Nanobody substitutions at the surface of RstB2

The target was the RstB2 protein of Photobacterium leiognathi, or possibly one domain of it. The site spanned several strands and their neighboring loops, including the amino terminus, and mixed hydrophobic and charged side chains.

Target sequence: MRFVIFGASSSKGKAKNTGKDYEINTMLVGRSVREWQNDNGKCIGYGQQTTEIQFNPSEALIKKLEDTAFPIIGELITELNPENPQENIVTDFKVCWSIWDANPENNKK

Starting nanobody: QVKLQESGGGLVQPGESLTLSCAVSVRLFEDDILGWYRQAPGKQREMVASIGWDGGANYLDSVKGRFTVSRDNTKNTVKLQMNSLKPEDTAIYYCNARLSELLKSKDYWGQGTQVTVSS

Residues are numbered sequentially along each chain, without an antibody numbering scheme. All structures and binding effects here came from computation, and none was measured. At the start, the binder's CDR1 lay against target F3, R31, T78 and the loop around Q86, while CDR3 reached target M1, R2, R31 and S32.

Consider first L28I, which was predicted to worsen binding. The binder's L28, in CDR1, had rested against target M1, F3 and T78, and the mutant could not be placed on the target with confidence. Isoleucine is just as hydrophobic but branches closer to the backbone, so shape may have been the difficulty. The starting design remained the running best.

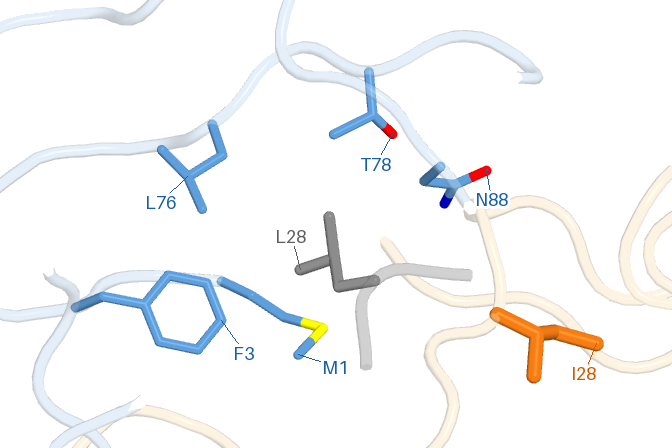
L28I near target M1, F3 and T78, with the old side chain gray, the new one orange and target residues blue. In every panel, a dashed line is a polar contact in that particular model; a bond that most other predictions lack is treated as absent in the text.

The affinity of the I33S+R98K mutant was estimated to be lower than that of the running best, and no reliable pose emerged. The binder's I33 in CDR1 had only grazed target R34, and its R98 in CDR3 had no lasting contact, so the interface offered little explanation.

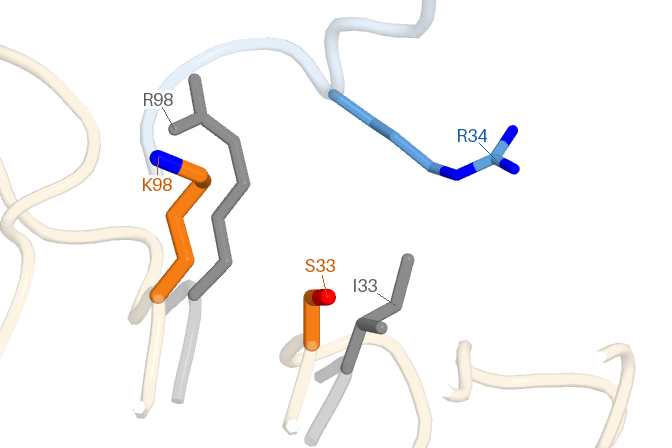
I33S+R98K beside target R34.

For this binder, V26M+L99T was expected to hinder binding. Both positions faced target M1, which the binder's V26 in CDR1 brushed and its L99 in CDR3 packed against. A small, polar threonine might cover methionine poorly, but with paired substitutions and an uncertain pose, that remained a guess.

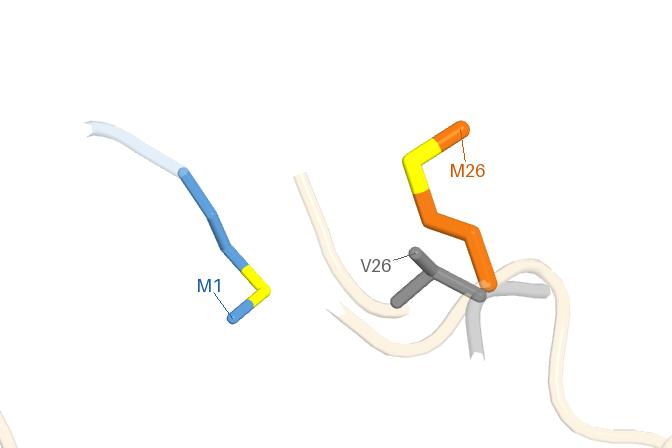
V26M beside target M1.

R27P came out as a probably worse binder in the prediction, with no dependable placement. The binder's R27 in CDR1 had hydrogen-bonded to the target's Q86 backbone and, through both side chain and backbone, to N88. Proline has no hydrogen-bond donor and restricts the loop, and either property could have accounted for the loss.

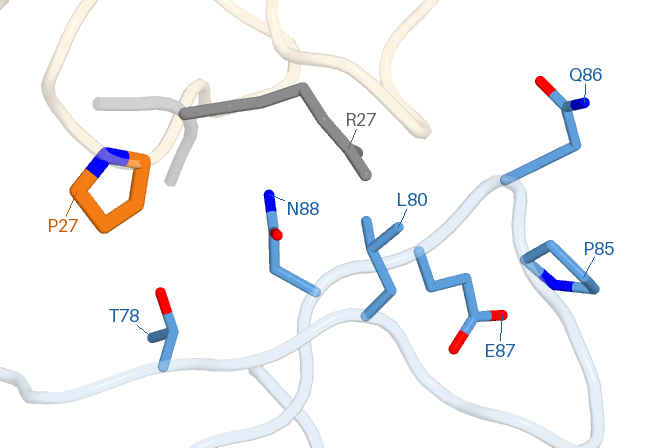
R27P near target Q86, E87 and N88.

Modeled next was V26I+R27Y+D31N+S100F, which appeared to impair binding and gave no trustworthy pose. Besides altering the binder's V26 and hydrogen-bonding R27, it removed two partners of target R31: the salt-bridging D31 in CDR1 and the hydrogen-bonding S100 in CDR3. No single substitution could be blamed.

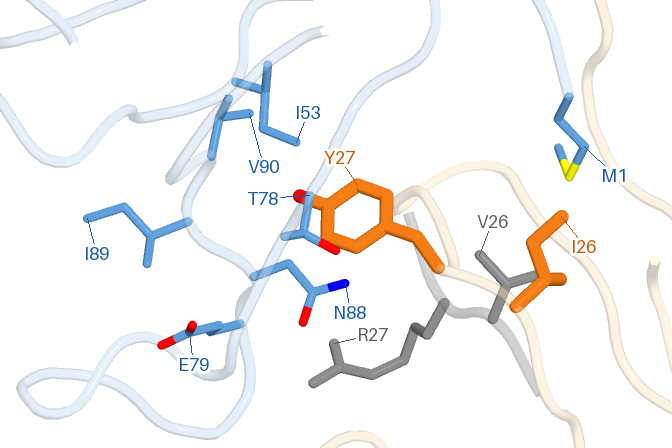
V26I+R27Y near target M1, T78 and N88.

Then came L28N+F29I+S100Q+E101Y, which was computed to weaken binding. In CDR1 it made the binder's L28 polar and shrank F29, which had lain against target F3, V29, R31 and T51. In CDR3 it enlarged S100 and replaced E101, whose contacts were with target M1 and S32. Lost hydrophobic packing was one plausible cause, though the mutant's position was too uncertain to tell.

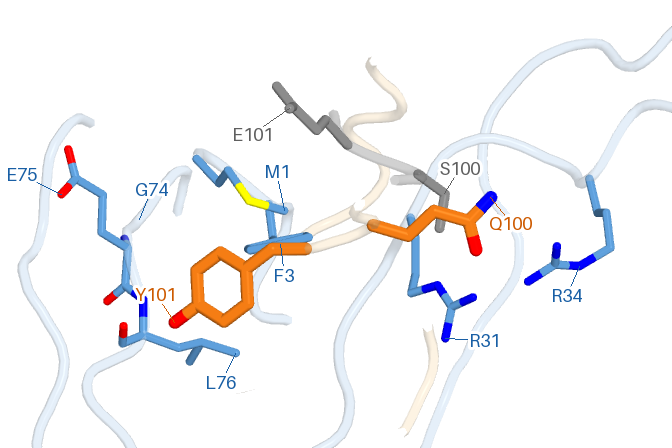
S100Q+E101Y near target M1, F3 and R31.

The estimated affinity of F29T+L102Y fell below that of the running best, again without a convincing pose. The binder's L102 in CDR3 had nestled against target R2, F3 and I73, with backbone hydrogen bonds to R2 and Q48. Tyrosine may have crowded that spot, or threonine may have been too small to replace the binder's F29 ring.

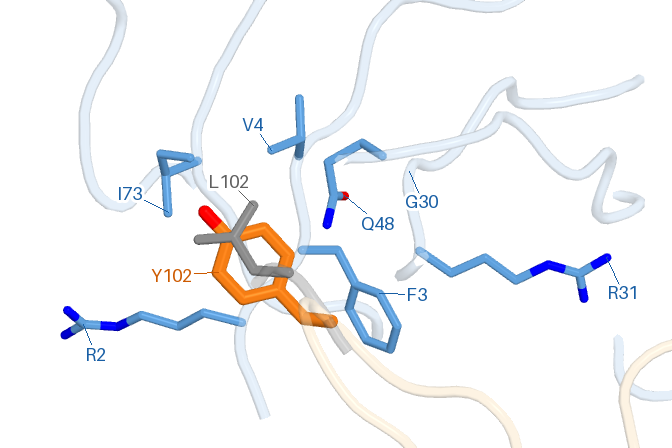
L102Y near target R2, F3, Q48 and I73.

In this binder, D31L+D32E+N58L+S100G was predicted to help binding. The pose shifted, and both CDR1 salt bridges to target R31 disappeared: the binder's L31 now bonded to that arginine through its backbone, while E32 only skimmed target M1, R31 and S32. In CDR2, L58 came lightly against target R34, E35 and W36, where asparagine had made no stable contact. G100 lacked the serine's bond to target R31 and just reached M1.

Elsewhere, the binder's R27 gained hydrogen bonds and packing with target T78 while losing its backbone bond to N88, and binder V2 and L28 left target M1 and F3, respectively. The new seating may have mattered more than any one side chain. All four substitutions were carried forward as the running best.

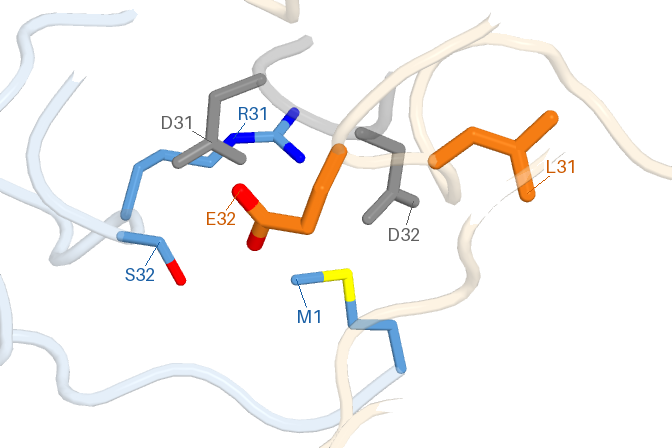
D31L+D32E beside target M1, R31 and S32.

E32Q was marked by the prediction as probably a far worse binder, and it could not be positioned reliably. The binder's E32 had made only glancing contact with target M1, R31 and S32. Glutamine keeps the size and removes the charge, which suggested that an acid near target R31 mattered even without a steady salt bridge.

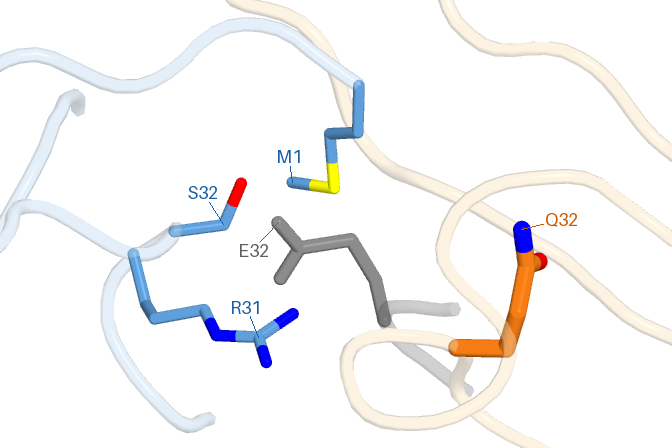
E32Q beside target M1, R31 and S32.

When L58E was modeled, it appeared to leave binding about unchanged. The binder's glutamate packed on target W36 and hydrogen-bonded to N38, where leucine had made only light contacts, and binder D61 reached target D39. Against that, binder R27 lost its packing on target T78, and L31 its bond to target R31. Gains and losses may have canceled, and L58 was retained.

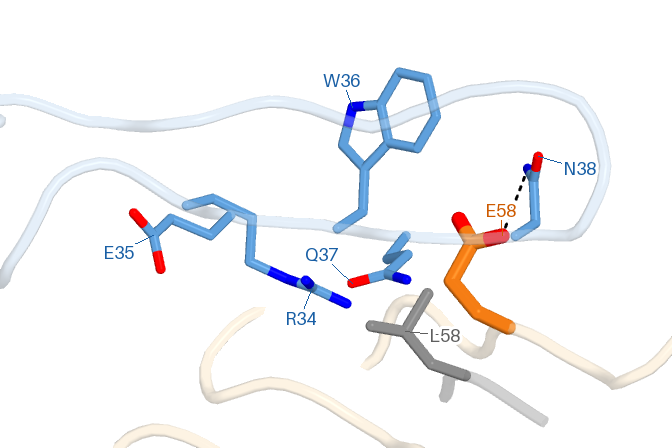
L58E near target R34, W36 and N38.

Consider E32Q+L58I+E101D+L102S, which was predicted to worsen binding greatly and left the pose unresolved. In the binder, L102 had packed on target F3 and I73, a role poorly suited to serine, while L58 and E101 had been only marginally engaged. E32Q had already caused a large predicted loss alone, so little could be concluded about the others.

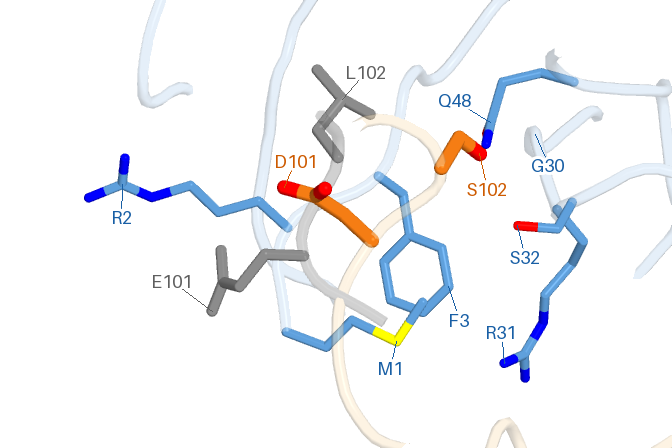
E101D+L102S near target R2, F3 and Q48.

The affinity of E30D+G52Y was estimated to be higher than that of the running best. In CDR2, the binder's G52 had scarcely reached target R34, whereas tyrosine lay against R34 and E35 and hydrogen-bonded to E35. A ring with a hydroxyl can cover long charged side chains while bonding to their tips. In CDR1, D30 packed on target M1, which glutamate had only brushed.

The binder's L99 also settled on target M1 and E101 formed a salt bridge with target R2, although binder R27 loosened its hold on target T78 and N88, and L31 lost its bond to target R31. The pair shared the credit and entered the running best together.

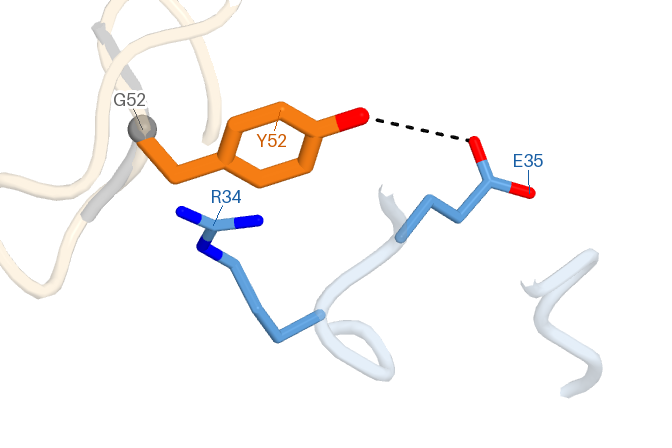
G52Y beside target R34 and E35.

For this design, E32D was expected to help binding. By now the binder's E32 formed a salt bridge with target R31, packed on S32 and bonded to the S32 backbone. Aspartate kept all of this, adding packing on R31 and a further hydrogen bond to S32. Binder G100 gained a backbone bond to target Q48, while E101 lost its salt bridge to target R2. The shorter acid apparently fitted more snugly in this pose, so the running best regained its original D32.

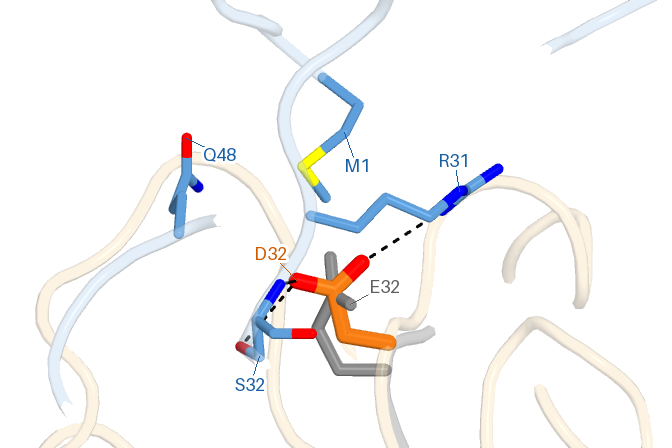
E32D near target R31, S32 and Q48.

R27A+D54N+G56S+R98M was predicted to be a much poorer binder. Alanine gave up the hydrogen bonds from binder R27 to target T78 and the L76 backbone. In CDR2, asparagine lost D54's salt bridge and packing with target R34, while binder Y52 left target E35 and W53 left R34. Position 56 still only grazed target R34, and position 98 stayed out of contact. Losing polar anchors in both loops probably explained the drop, but their shares could not be separated.

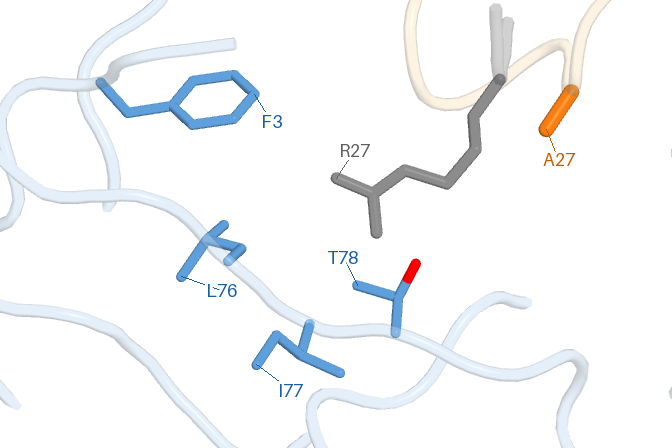
R27A near target L76 and T78.

The next model, Y52R+L99V, appeared to impair binding. The binder's R52 formed a salt bridge with target E35 and bonded to the V33 backbone, but lacked tyrosine's packing on R34. V99 still met target M1, and framework T74 gained contact with target L80. However, binder D32 lost its salt bridge and packing with target R31 and its bond to the S32 backbone. The new ion pair seemingly did not make up for those losses.

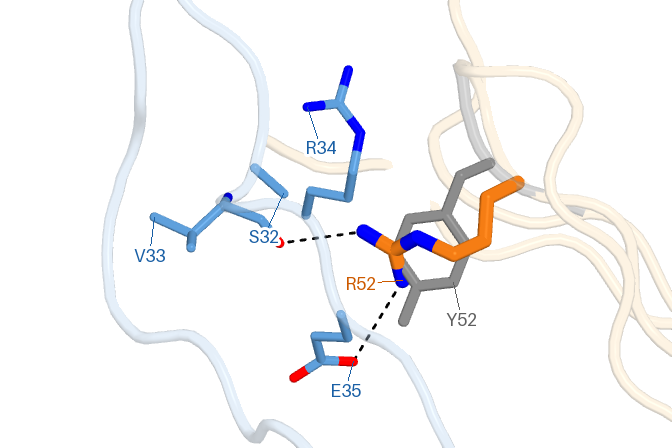
Y52R near target V33, R34 and E35.

Take F29L, which was computed to weaken binding sharply. The binder's F29 had sat among target F3, I53, L76, T78 and N88. Leucine kept the backbone bond to target R31 but packed instead on L80, Q86, E87 and N88. Binder R27 traded its bond to target L76 for closer contact with T78, and framework D72 and N73 lost bonds to target Q86. The large ring probably filled the hydrophobic patch in a way leucine could not.

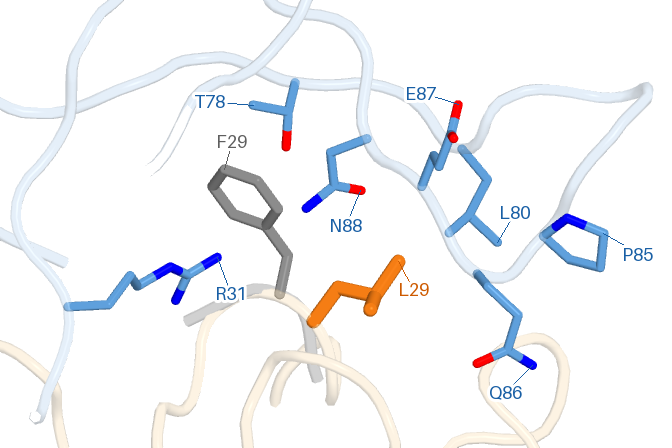
F29L near target T78, L80, Q86 and N88.

The E101N mutant's estimated affinity was far below that of the running best. Like glutamate, the binder's asparagine packed on target M1, and it added hydrogen bonds to target Q48 and the R2 backbone. But the pose shifted: binder Y52 and W53 found new contacts, while in CDR1, R27, F29 and D30 lost contacts with target L76, R31 and M1, respectively. The local contacts did not explain the outcome, though the glutamate may have helped set the overall orientation.

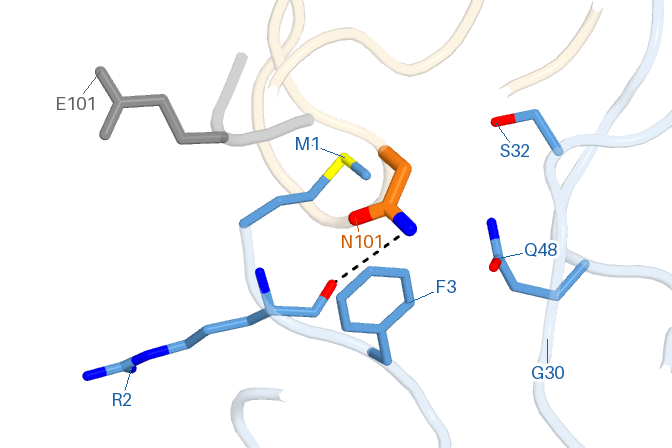
E101N near target M1, R2 and Q48.

For this binder, G56L+E101K was predicted to hinder binding severely. The binder's L56 packed on target R31 and R34, where glycine had hardly touched R34, and K101 left target M1 for a salt bridge with E35. The pose moved again, giving binder Y52 new contacts but costing R27 its bonds to target L76 and T78, and F29 its bond to target R31. As with E101N, new contacts seemed to come at the expense of CDR1, although the two substitutions were not tested apart.

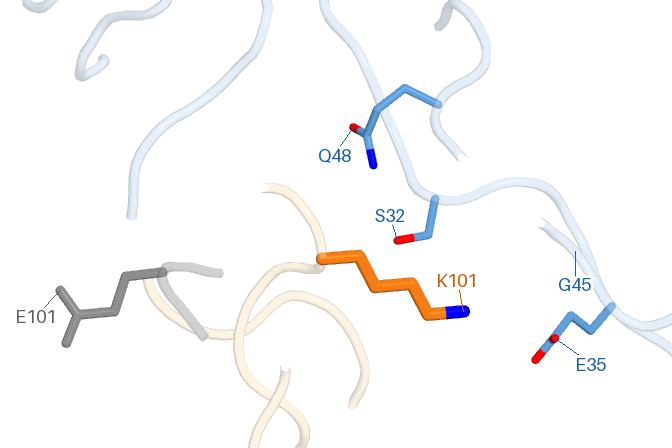
E101K near target S32, E35 and Q48.

The best design overall was therefore the one reached with E32D, differing from the start by E30D+D31L+G52Y+N58L+S100G. It was predicted to bind far better than the starting nanobody, with moderate confidence in the modeled interface.

Final nanobody: QVKLQESGGGLVQPGESLTLSCAVSVRLFDLDILGWYRQAPGKQREMVASIYWDGGALYLDSVKGRFTVSRDNTKNTVKLQMNSLKPEDTAIYYCNARLGELLKSKDYWGQGTQVTVSS

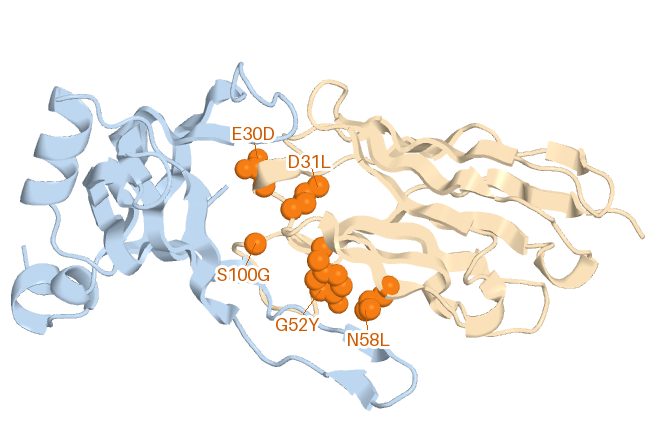
The final complex, with the target pale blue, the binder pale orange and side chains that differ from the start shown as orange spheres.

Against this target, the predictions favored a large aromatic at binder position 29 for the patch around target F3, I53 and L76, and an acid at 32, preferably aspartate in the final pose, for target R31 and S32. They favored keeping binder R27, which ended up bonding to target L76 and T78, and E101 beside target M1. These preferences had support from single substitutions.

Less directly, they favored binder Y52, W53 and an acidic D54 along target R31 to E35, D30 and L99 against target M1, and G100 with its backbone toward target Q48. Framework residues 72 to 74 met target P85 and Q86, while binder position 58 accepted leucine or glutamate. The changes to avoid were neutralizing binder position 32, shrinking F29, replacing R27 or E101, and pursuing new hydrogen bonds or salt bridges that pulled CDR1 away from its contacts.